# An antibody Fv against a NifU N-terminal domain protein

The target is the NIF system FeS cluster assembly NifU N-terminal domain-containing protein from Clostridiaceae.

Target sequence: MATVPEKLAAYAKMENIMPPDAQCTGCVQGDDRLVILGFKTERKLITEIGYLSSDAKLPILHACMNALCELMKGKAVVTAGLPQRNAIAKLLSDNGTLSEADQSFAIMAELALNYAVCDYASRCKE

Starting design, with each chain numbered sequentially: VH: QVQLQQSGAELMKPGASVKISCKATGYDIRYRYTEWVKQRPGHGLEWIGEILAGVGATNYNEKFKGKATFTADTSSNTAYMQLSSLTSEDSAVYYCARSRNSSYSILDYWGQGTSVTVSS VL: DIKMTQSPSSMYASLGERVTITCKASQDIDDYLSWFQQKPGKSPKTLIYRASKLLDGVPSRFSGSGSGQDYSLTISSLEYEDMGIYYCLQSVYEPDTFGSGTKLEIK

Predicted structure:
């Protein structure tokens, strides 16, 4: 087993379970992977957030998704629409950066959230 | 309350196929992996694999590729495992279980088991 | 495949006794270890996940410890209902693999 940085390993072990009644969802497919992120809101604040992954055993993917979920709990949906990939990298590393390969998973997580925010915006029309 | 209700015992002939059902109540199978486990006297417990219906993902133990096939019917909230080309080595109790989250198989609720007996 | 070695394979213990069952992985599994109890004729019941986390509804006399390759399940004061077979499972490397089990019997 390759050594996994301590911060990354801690986030990979978190349990941000997709809410069964998520109001807003975003789906990202790339290569052989599919990720769905979903959240619930109250008064425009994210109250529950979690994800599904077709890859059950990929630490960097789960660390990025969990880091994003932790960052977004309690946040306004408008804040969730801002770029998050560097905030994810800062949580997962001591120097605030990830390798190029690992950063692609932070981008994947950000995209999933962006799609969920777009879903939220479409439900708020009228 | 979470429950997994499996189909009843099966007596099968060699070479046949059998399909075991696992009906979930108290949660939606689209959002949590359904795990499949084999228990045979003298061989302990073996992980067969898992399915996550919400993303259409299946992961199989290499030992069971070609033997086991996972499907799900989200409208009935039921997962299935089909065992093909049955032999006496397939005689066992088969369990379904729910994974607590979408990663790293934390089996928190188990079905009651389905006994499959393959007669010669 | 990761080999999970449980010790002992079987044991007898008295009511109220402290019982420890061990599980050794063939390589570091980073606390991705679960403990299950199976009573005769019943399906397994999960006790512990992530090496040390107790599932809701599991009596507090059960605890898990260990890290790396070496893990233990402890019953602080054995009760009659604790009789059965105990299994460990690693779930970090595919395929998931179970230990061979420890049969616990009451004297």
């Amino acid at each position: 087993m390759a050594t996994v940085p301590e911060k990354l390993a801690a986030y990979a072990k978190m349990e941000n379970i997709m809410p069964p009644d998520a109001q807003c969802t975003g789906c990202v497919q790339g290569d052989d992977r599919l990720v769905i992120l979903g959240f619930k809101t109250e008064r425009k604040l994210i109250t529950e957030i979690g994800y599904l992954s077709s890859d059950a055993k990929l630490p960097i993917l789960h660390a990025c998704m969990n880091a994003l979920c932790e960052l977004m709990k309690g946040k306004a949906v408008v804040t969730a629409g801002l770029p998050q990939r560097n905030a994810i990298a800062k949580l997962l590393s001591d120097n605030g950066t990830l390798s190029e390969a690992d950063q692609s998973f932070a981008i994947m997580a950000e995209l999933a959230l962006n799609y969920a925010v777009c879903d939220y915006a479409s439900r708020c029309k009228e | 309350q979470v429950q997994l209700q499996q189909s009843g015992a099966e007596l099968m002939k060699p070479g046949a196929s059998v399909k075991i059902s696992c009906k979930a109540t108290g949660y939606d199978i689209r959002y949590r992996y359904t795990e499949w486990v084999k228990q045979r006297p003298g061989h302990g417990l073996e992980w067969i694999g898992e399915i996550l219906a919400g993303v259409g993902a299946t992961n199989y133990n290499e030992k069971f590729k070609g033997k086991a096939t996972f499907t799900a019917d989200t409208s009935s909230n039921t997962a299935y495992m089909q065992l093909s080309s049955l032999t006496s080595e397939d005689s066992a109790v088969y369990y379904c279980a729910r994974s607590r989250n979408s990663s790293y198989s934390i089996l928190d609720y188990w079905g009651q088991g389905t006994s499959v007996t393959v007669s010669s | 495949d990761i080999k999970m070695t449980q010790s002992p394979s079987s044991m007898y213990a008295s009511l109220g006794e402290r019982v420890t069952i061990t599980c050794k992985a063939s390589q570091d599994i980073d606390d991705y270890l679960s403990w299950f109890q199976q009573k005769p004729g019943k399906s397994p019941k999960t006790l512990i996940y992530r090496a040390s986390k107790l599932l809701d509804g599991v009596p507090s006399r059960f605890s898990g410890s260990g890290s790396g390759q070496d893990y233990s399940l402890t019953i602080s004061s054995l009760e009659y209902e604790d009789m059965g077979i105990y299994y460990c499972l690693q779930s970090v490397y595919e395929p998931d693999t179970f230990g061979s089990g420890t049969k616990l019997e009451i004297k």

All structures and binding effects here are model predictions, and experiments could show something different.

## Heavy CDR3 and neighboring loops

In trial 1, heavy Y33R/S102N gives a variant that may well bind more tightly than the starting design. Heavy S102, in CDR3, only brushes the target. The longer asparagine packs against target Y51 and hydrogen-bonds to the backbone of target N16 and Y51. In CDR1, heavy R33 keeps the tyrosine's packing on target A56 and its bond to the S53 backbone, but drops the bond to S54. An amide suits exposed backbone because it both donates and accepts hydrogen bonds, so heavy N102 is the likelier contributor, although this trial cannot separate the two. Both substitutions enter the baseline, the best design so far.

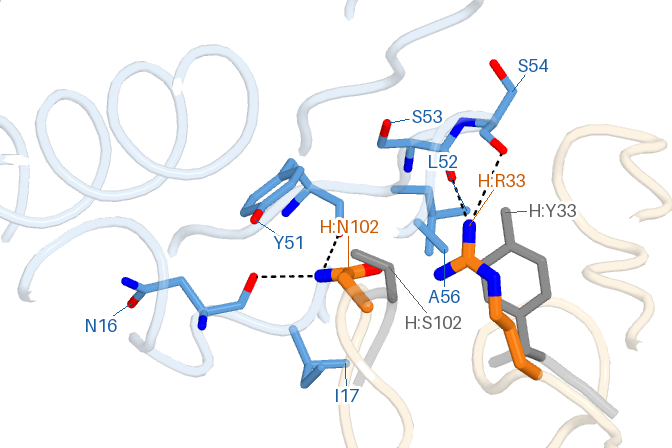
Heavy S102N and Y33R near target N16, Y51, S53 and A56, with old side chains gray, new ones orange and target residues blue. Dashes in these pictures mark polar contacts in a single prediction; only those that persist from model to model count as bonds in the text.

In trial 2, heavy N101G with light V92Y/Y93G seems to diminish predicted affinity. Heavy N101 rests against target E15, and glycine gives up that contact. Both light CDR3 positions merely graze target K57, before and after. Heavy CDR1 gains some contacts, but heavy Y31 and V55 lose their packing on target L52. Glycine adds flexibility, so the loops may be less well held. The baseline stays.

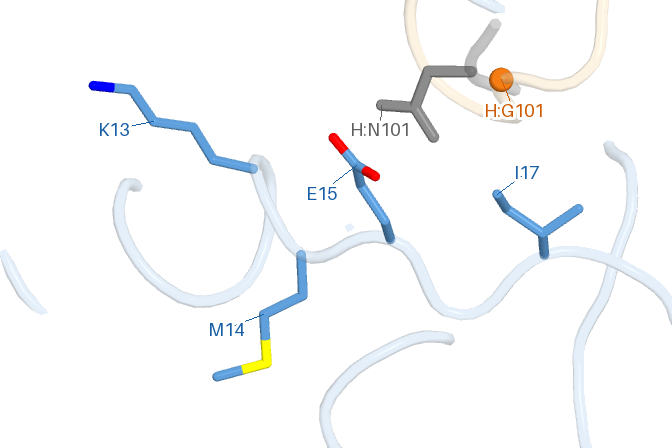
Heavy N101G beside target K13, M14, E15 and I17.

For trial 3, heavy R30K/A57E with light Y93N, the prediction is much poorer binding. Heavy position 30 and light position 93 remain marginal, and heavy E57 lies against target S54 as the alanine did. Heavy N102 loses its bond to the target N16 backbone, while new contacts form elsewhere. A carboxylate near target D55 could be unfavorable, but the contacts do not explain so large a drop. None of these substitutions is kept.

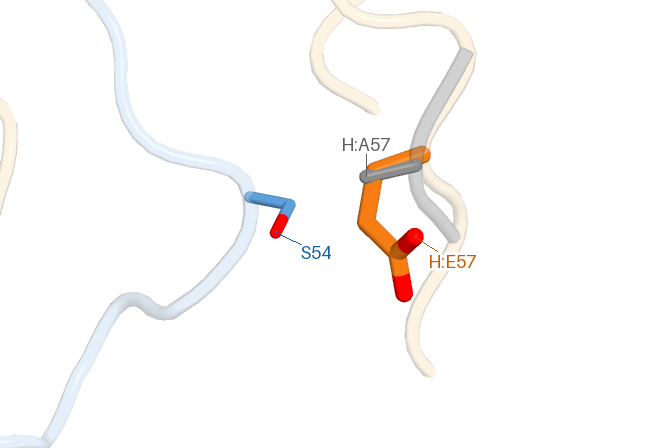
Heavy A57E beside target S54.

Trial 4 pairs heavy N101G with light S91T, and modelled binding moves downward from the baseline. Light T91 gains a hydrogen bond from its backbone to target K57, and light E94 settles against the same lysine. Heavy G101 again loses the contact with target E15. Two setbacks sharing this glycine suggest that the asparagine is useful, though neither tests it alone.

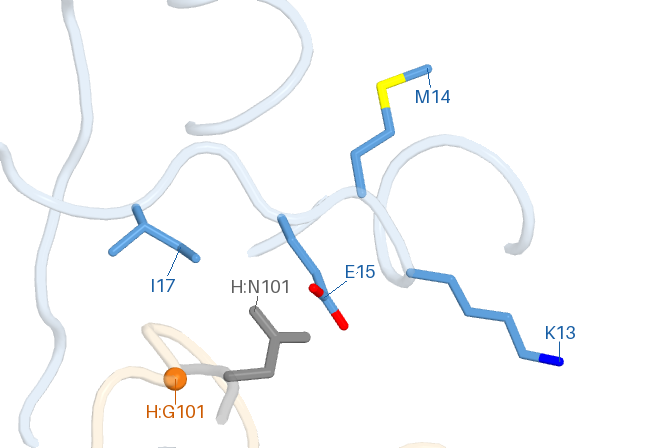
Heavy N101G with target E15 and nearby K13, M14 and I17.

## The target's strands and adjoining loop

Trial 5, heavy V55L/Y104G with light V92Y, is predicted to outperform the baseline. Heavy V55, in CDR2, sits on the hydrophobic strand residues L34, I36 and L52 of the target and touches S54. Leucine keeps all of this and reaches target S53, plausibly filling the patch better. Heavy G104 gives up the tyrosine's packing on target K57 but retains the backbone-to-backbone bond with target A56. Light Y92 now packs on target P59, a good partner for an aromatic ring.

Around them, light S91 and E94 engage target K57 and heavy N102 gains packing on target I17. The bonds from heavy N102 to target N16 and from light R50 to the target K13 backbone disappear. Light V92Y was also part of trial 2, so any benefit may depend on its companions. All three substitutions join the baseline.

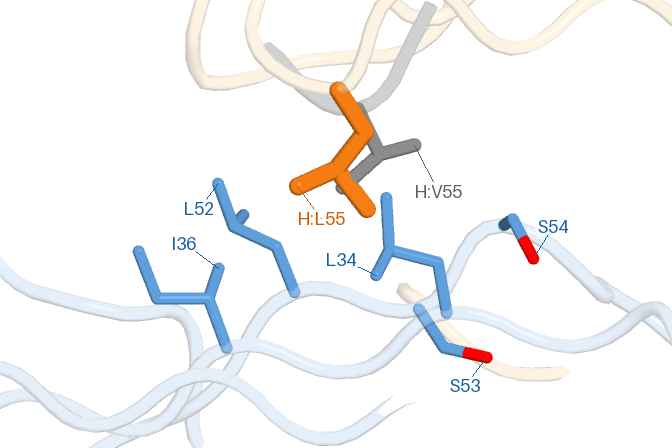
Heavy V55L against target L34, I36, L52, S53 and S54.

In trial 6, heavy N102S with light Y93G gives a computed affinity that is compromised. In the baseline, heavy N102 packs on target I17 and Y51 and bonds to the backbone of Y51 and S53. Serine appears too short to do this. Light G93 is as peripheral as the tyrosine was, yet its neighbor Y92 leaves target P59. Either loss could matter, and the baseline is unchanged.

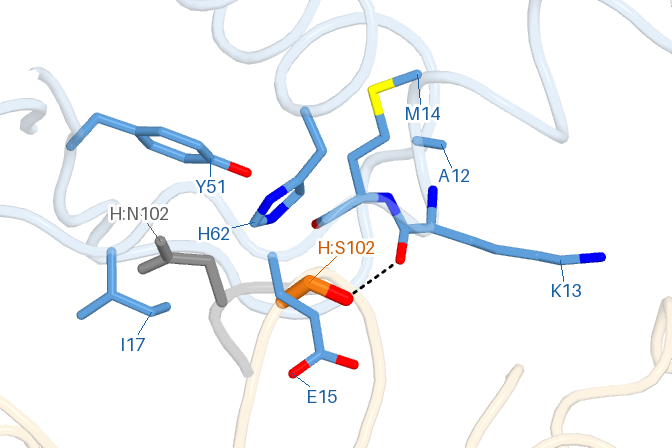
Heavy N102S among target E15, I17, Y51 and H62.

The trial 7 variant, heavy L52R/G104L, is expected to bind far less tightly than the baseline. Heavy L52 hardly meets the target, whereas arginine bonds to the target S53 backbone and packs along S53, S54 and A56. Heavy L104, however, loses the backbone bond to target A56, and heavy Y31 shifts off target P20. Tyrosine and glycine both supported the A56 bond, so bulk at heavy 104 cannot be the whole explanation. The new arginine may instead crowd this stretch, since heavy R33 also loses target A56.

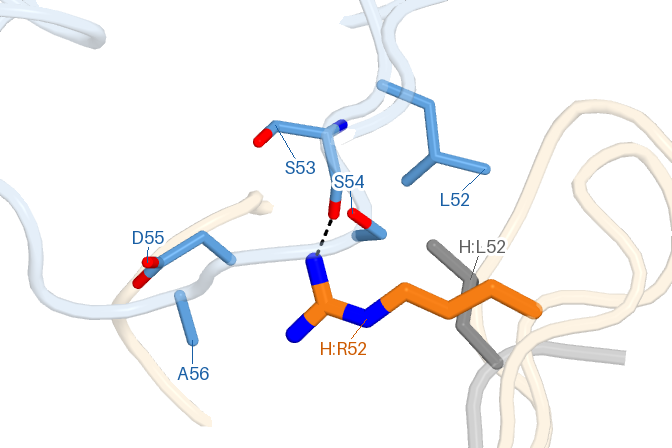
Heavy L52R along target L52, S53, S54, D55 and A56.

## Around target K13 and E15

In trial 8, heavy R32N with light D30F/D31E seems to lower affinity in the model. Light D30, in CDR1, forms a salt bridge with target K13. Phenylalanine keeps only the backbone hydrogen bond and adds packing on target A9, while light E31 takes over the salt bridge. With that charge pair replaced, suspicion falls partly on heavy N32, which loses the arginine's contact with target I17. Heavy N102 also leaves I17, and heavy Y31 leaves target M18.

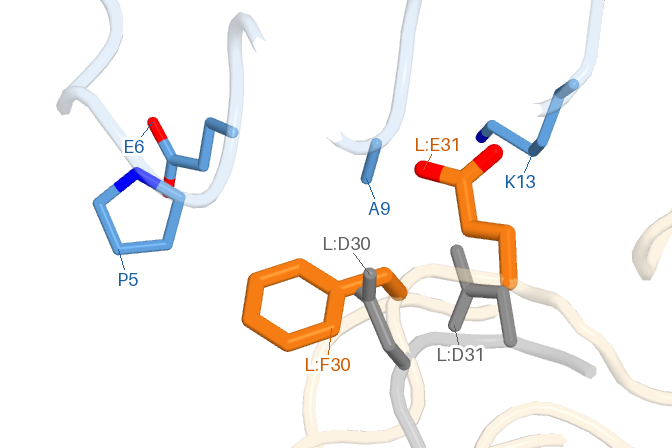
Light D30F and D31E near target P5, E6, A9 and K13.

Trial 9, heavy E50W/R100Y with light Y92E, comes down to poorer predicted binding. Heavy W50 adds packing on target S54 and A56, where glutamate was barely involved. Heavy Y100 still touches target E15 but cannot reproduce the arginine's salt bridge, and light E92 loses the ring's contact with target P59. The added surface apparently fails to repay these losses, so the baseline stands.

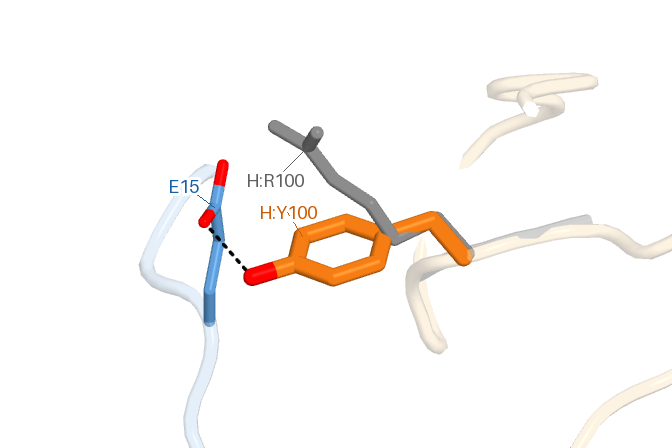
Heavy R100Y beside target E15.

## Heavy CDR3 beside target H62

After heavy N102Y with light Y49N in trial 10, modelled binding falls below the baseline. Heavy Y102 packs on target Y51, A56 and H62 and keeps the bond to the S53 backbone, but loses the Y51 bond and I17 packing. Heavy S103 leaves target H62, and heavy G104 loses its bond to target A56, suggesting that the ring displaces the loop. The light framework substitution removes only a faint contact with target E15.

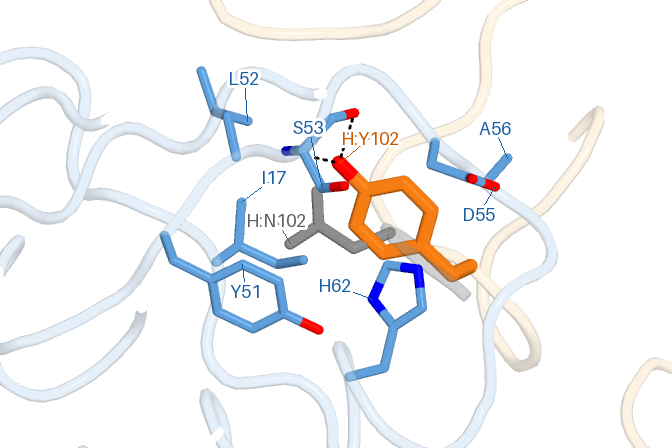
Heavy N102Y among target I17, Y51, S53, A56 and H62.

Trial 11, heavy R32I/S103T with light D96S, is predicted to underperform the baseline. Heavy T103 keeps the serine's packing on target H62 and adds a bond to the target A56 backbone. Meanwhile heavy I32 loses target I17, and light S96 gives up the aspartate's salt bridge with target K57. Light S91 also releases that lysine. These losses probably dominate, leaving the threonine's own value unknown.

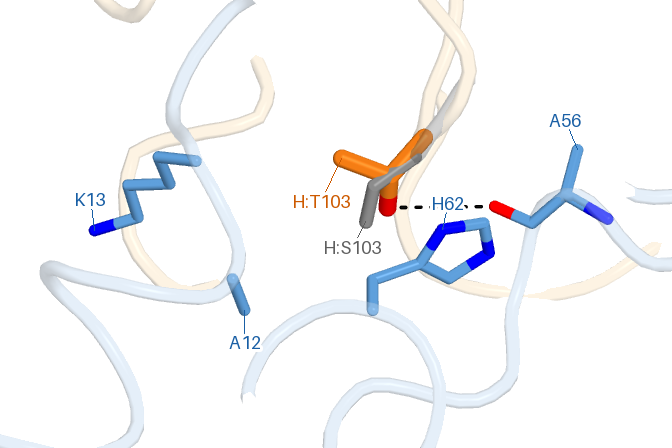
Heavy S103T near target A12, K13, A56 and H62.

In trial 12, heavy S103W with light R50K sharply reduces computed affinity. Tryptophan extends the serine's contact with target H62 to K57 and P59. Light position 50, in CDR2, exchanges packing on target K13 for a salt bridge with E15. These look like gains, but heavy CDR1 loses packing on target I17 and A56 and its bond to the P20 backbone. The large indole may shift the whole binder, although the lysine could also be responsible.

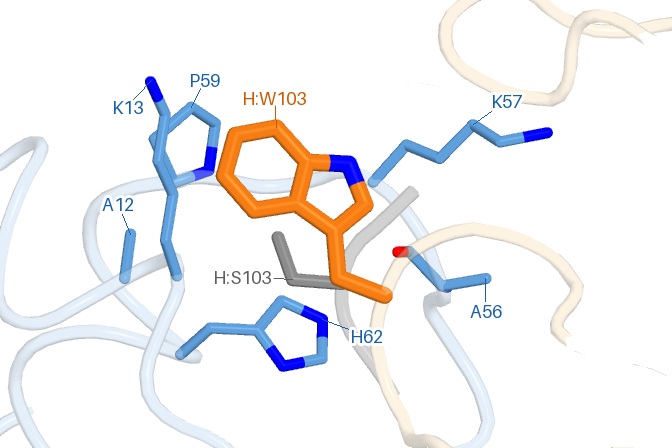
Heavy S103W among target A12, A56, K57, P59 and H62.

The trial 13 variant, heavy R32Y/S103F with light E94D, may well bind about as tightly as the baseline. Heavy F103 spreads over target A12, A56, K57, P59 and H62, so an aromatic ring can fit here. Against that, heavy Y32 only skims target I17, heavy N102 leaves it, and heavy G104 loses its backbone bond to target A56. Light D94 touches target K57 as glutamate did. Gains and losses may cancel, and the baseline is retained.

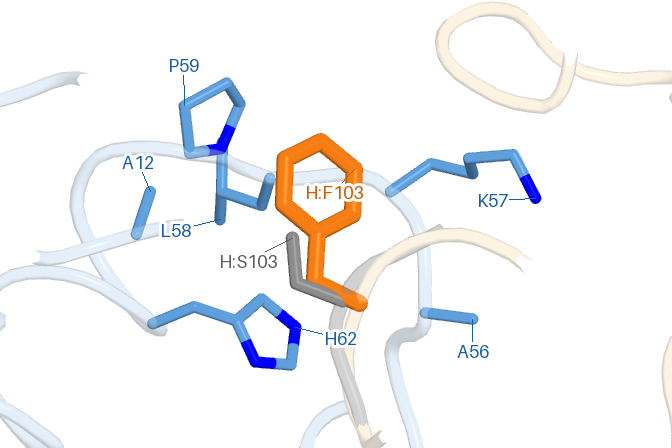
Heavy S103F among target A12, A56, K57, P59 and H62.

In trial 14, heavy N102D with light Y92F seems to weaken predicted affinity greatly. Heavy D102 packs on target Y51, L52, S53 and H62 and still bonds to the S53 backbone, but loses the Y51 bond and I17 packing. Aspartate resembles asparagine in shape, yet normally cannot donate a side-chain hydrogen bond, and its charge is costly to bury. Light F92 also slips away from target P59, so the aspartate cannot take all the blame.

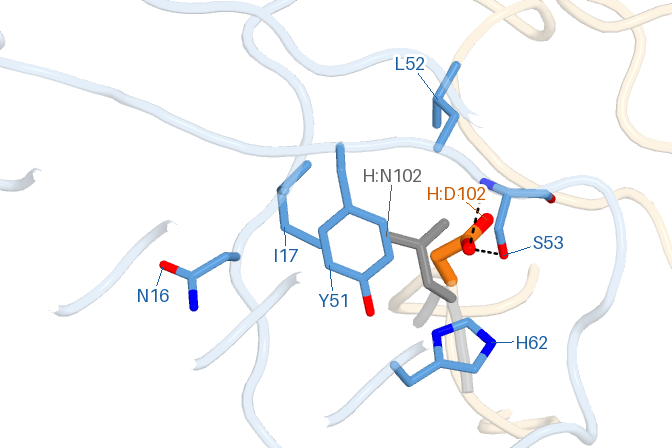
Heavy N102D among target N16, I17, Y51, S53 and H62.

## Heavy CDR2 and the flanking contacts

For trial 15, heavy L55K/N101R with light Y49V, the model's verdict is much poorer binding. Heavy K55 keeps only target L34 from the leucine's broad footprint, as might be expected of a charged group on a hydrophobic patch. Heavy R101 adds a salt bridge to the existing contact with target E15, and light V49 loses a marginal contact there. The lost strand packing is the most plausible cause.

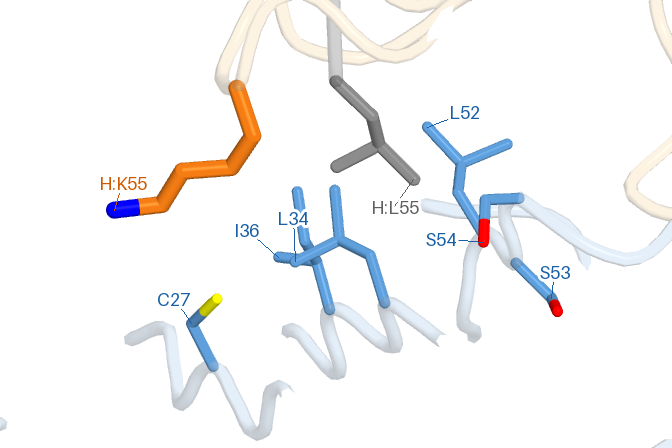
Heavy L55K near target L34, I36, L52, S53 and S54.

With heavy L52S/S105E and light E94Q in trial 16, predicted binding declines from the baseline. Heavy S52 remains marginal, heavy E105 loses the serine's slight contact with target K57, and light Q94 still packs on that lysine but without a complementary charge. Elsewhere, heavy A57 leaves target S54, heavy N102 leaves target I17, and heavy Y31 loses its bond to target P20. The direct contacts change little, so the cost may be indirect.

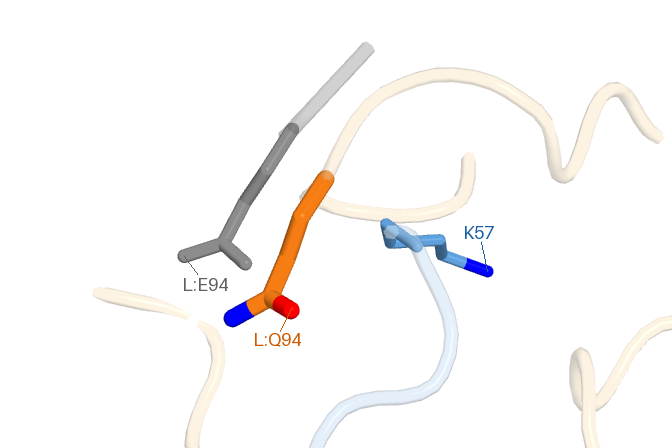
Light E94Q beside target K57.

Trial 17, heavy R32Q/I106Y, is expected to bind less well than the baseline. Glutamine only grazes target I17, where arginine's long side chain packed. Heavy position 106 stays at the fringe of target E15, and heavy N102 gains a bond from its backbone to target H62. Every replacement tried at heavy 32 weakens the I17 contact, though none is tested alone and the tyrosine variant holds level.

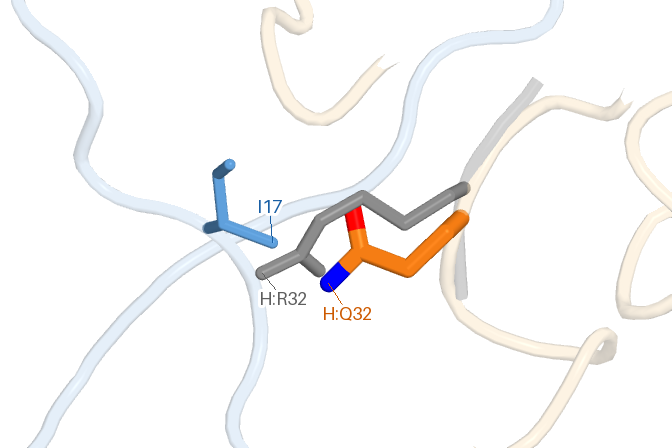
Heavy R32Q beside target I17.

## The complete interface

The best design is the trial 5 baseline, carrying heavy Y33R/V55L/S102N/Y104G and light V92Y. It is predicted to bind far better than the starting design, and its modelled interface is confident.

Final design: VH: QVQLQQSGAELMKPGASVKISCKATGYDIRYRRTEWVKQRPGHGLEWIGEILAGLGATNYNEKFKGKATFTADTSSNTAYMQLSSLTSEDSAVYYCARSRNNSGSILDYWGQGTSVTVSS VL: DIKMTQSPSSMYASLGERVTITCKASQDIDDYLSWFQQKPGKSPKTLIYRASKLLDGVPSRFSGSGSGQDYSLTISSLEYEDMGIYYCLQSYYEPDTFGSGTKLEIK

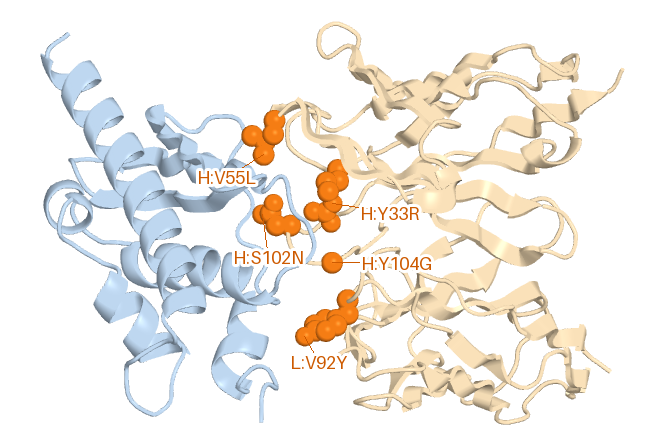
The whole final complex, with the target pale blue, the binder pale orange and side chains that differ from the start as orange spheres.

The predictions favor a hydrophobic side chain at heavy 55, with leucine covering target L34, I36 and L52, and a neutral amide at heavy 102 to bond with the backbone of target Y51 and S53. They favor a heavy CDR3 shape that lets position 104 pair with the target A56 backbone, as glycine does, while heavy 103 meets target H62. Heavy Y31 and R32 cover target I17, M18 and P20, heavy R33 rests on target A56, and light Y92 supplies a ring for target P59. The target's charges are matched by heavy R100 at E15, light D30 at K13 and light D96 at K57.

Because substitutions came in groups, the cautions are inferences. The predictions argue against lysine at heavy 55, glycine at heavy 101, and serine, tyrosine or aspartate at heavy 102. They also discourage bulky additions that gain local contacts while pulling heavy CDR1 or the CDR3 backbone out of place.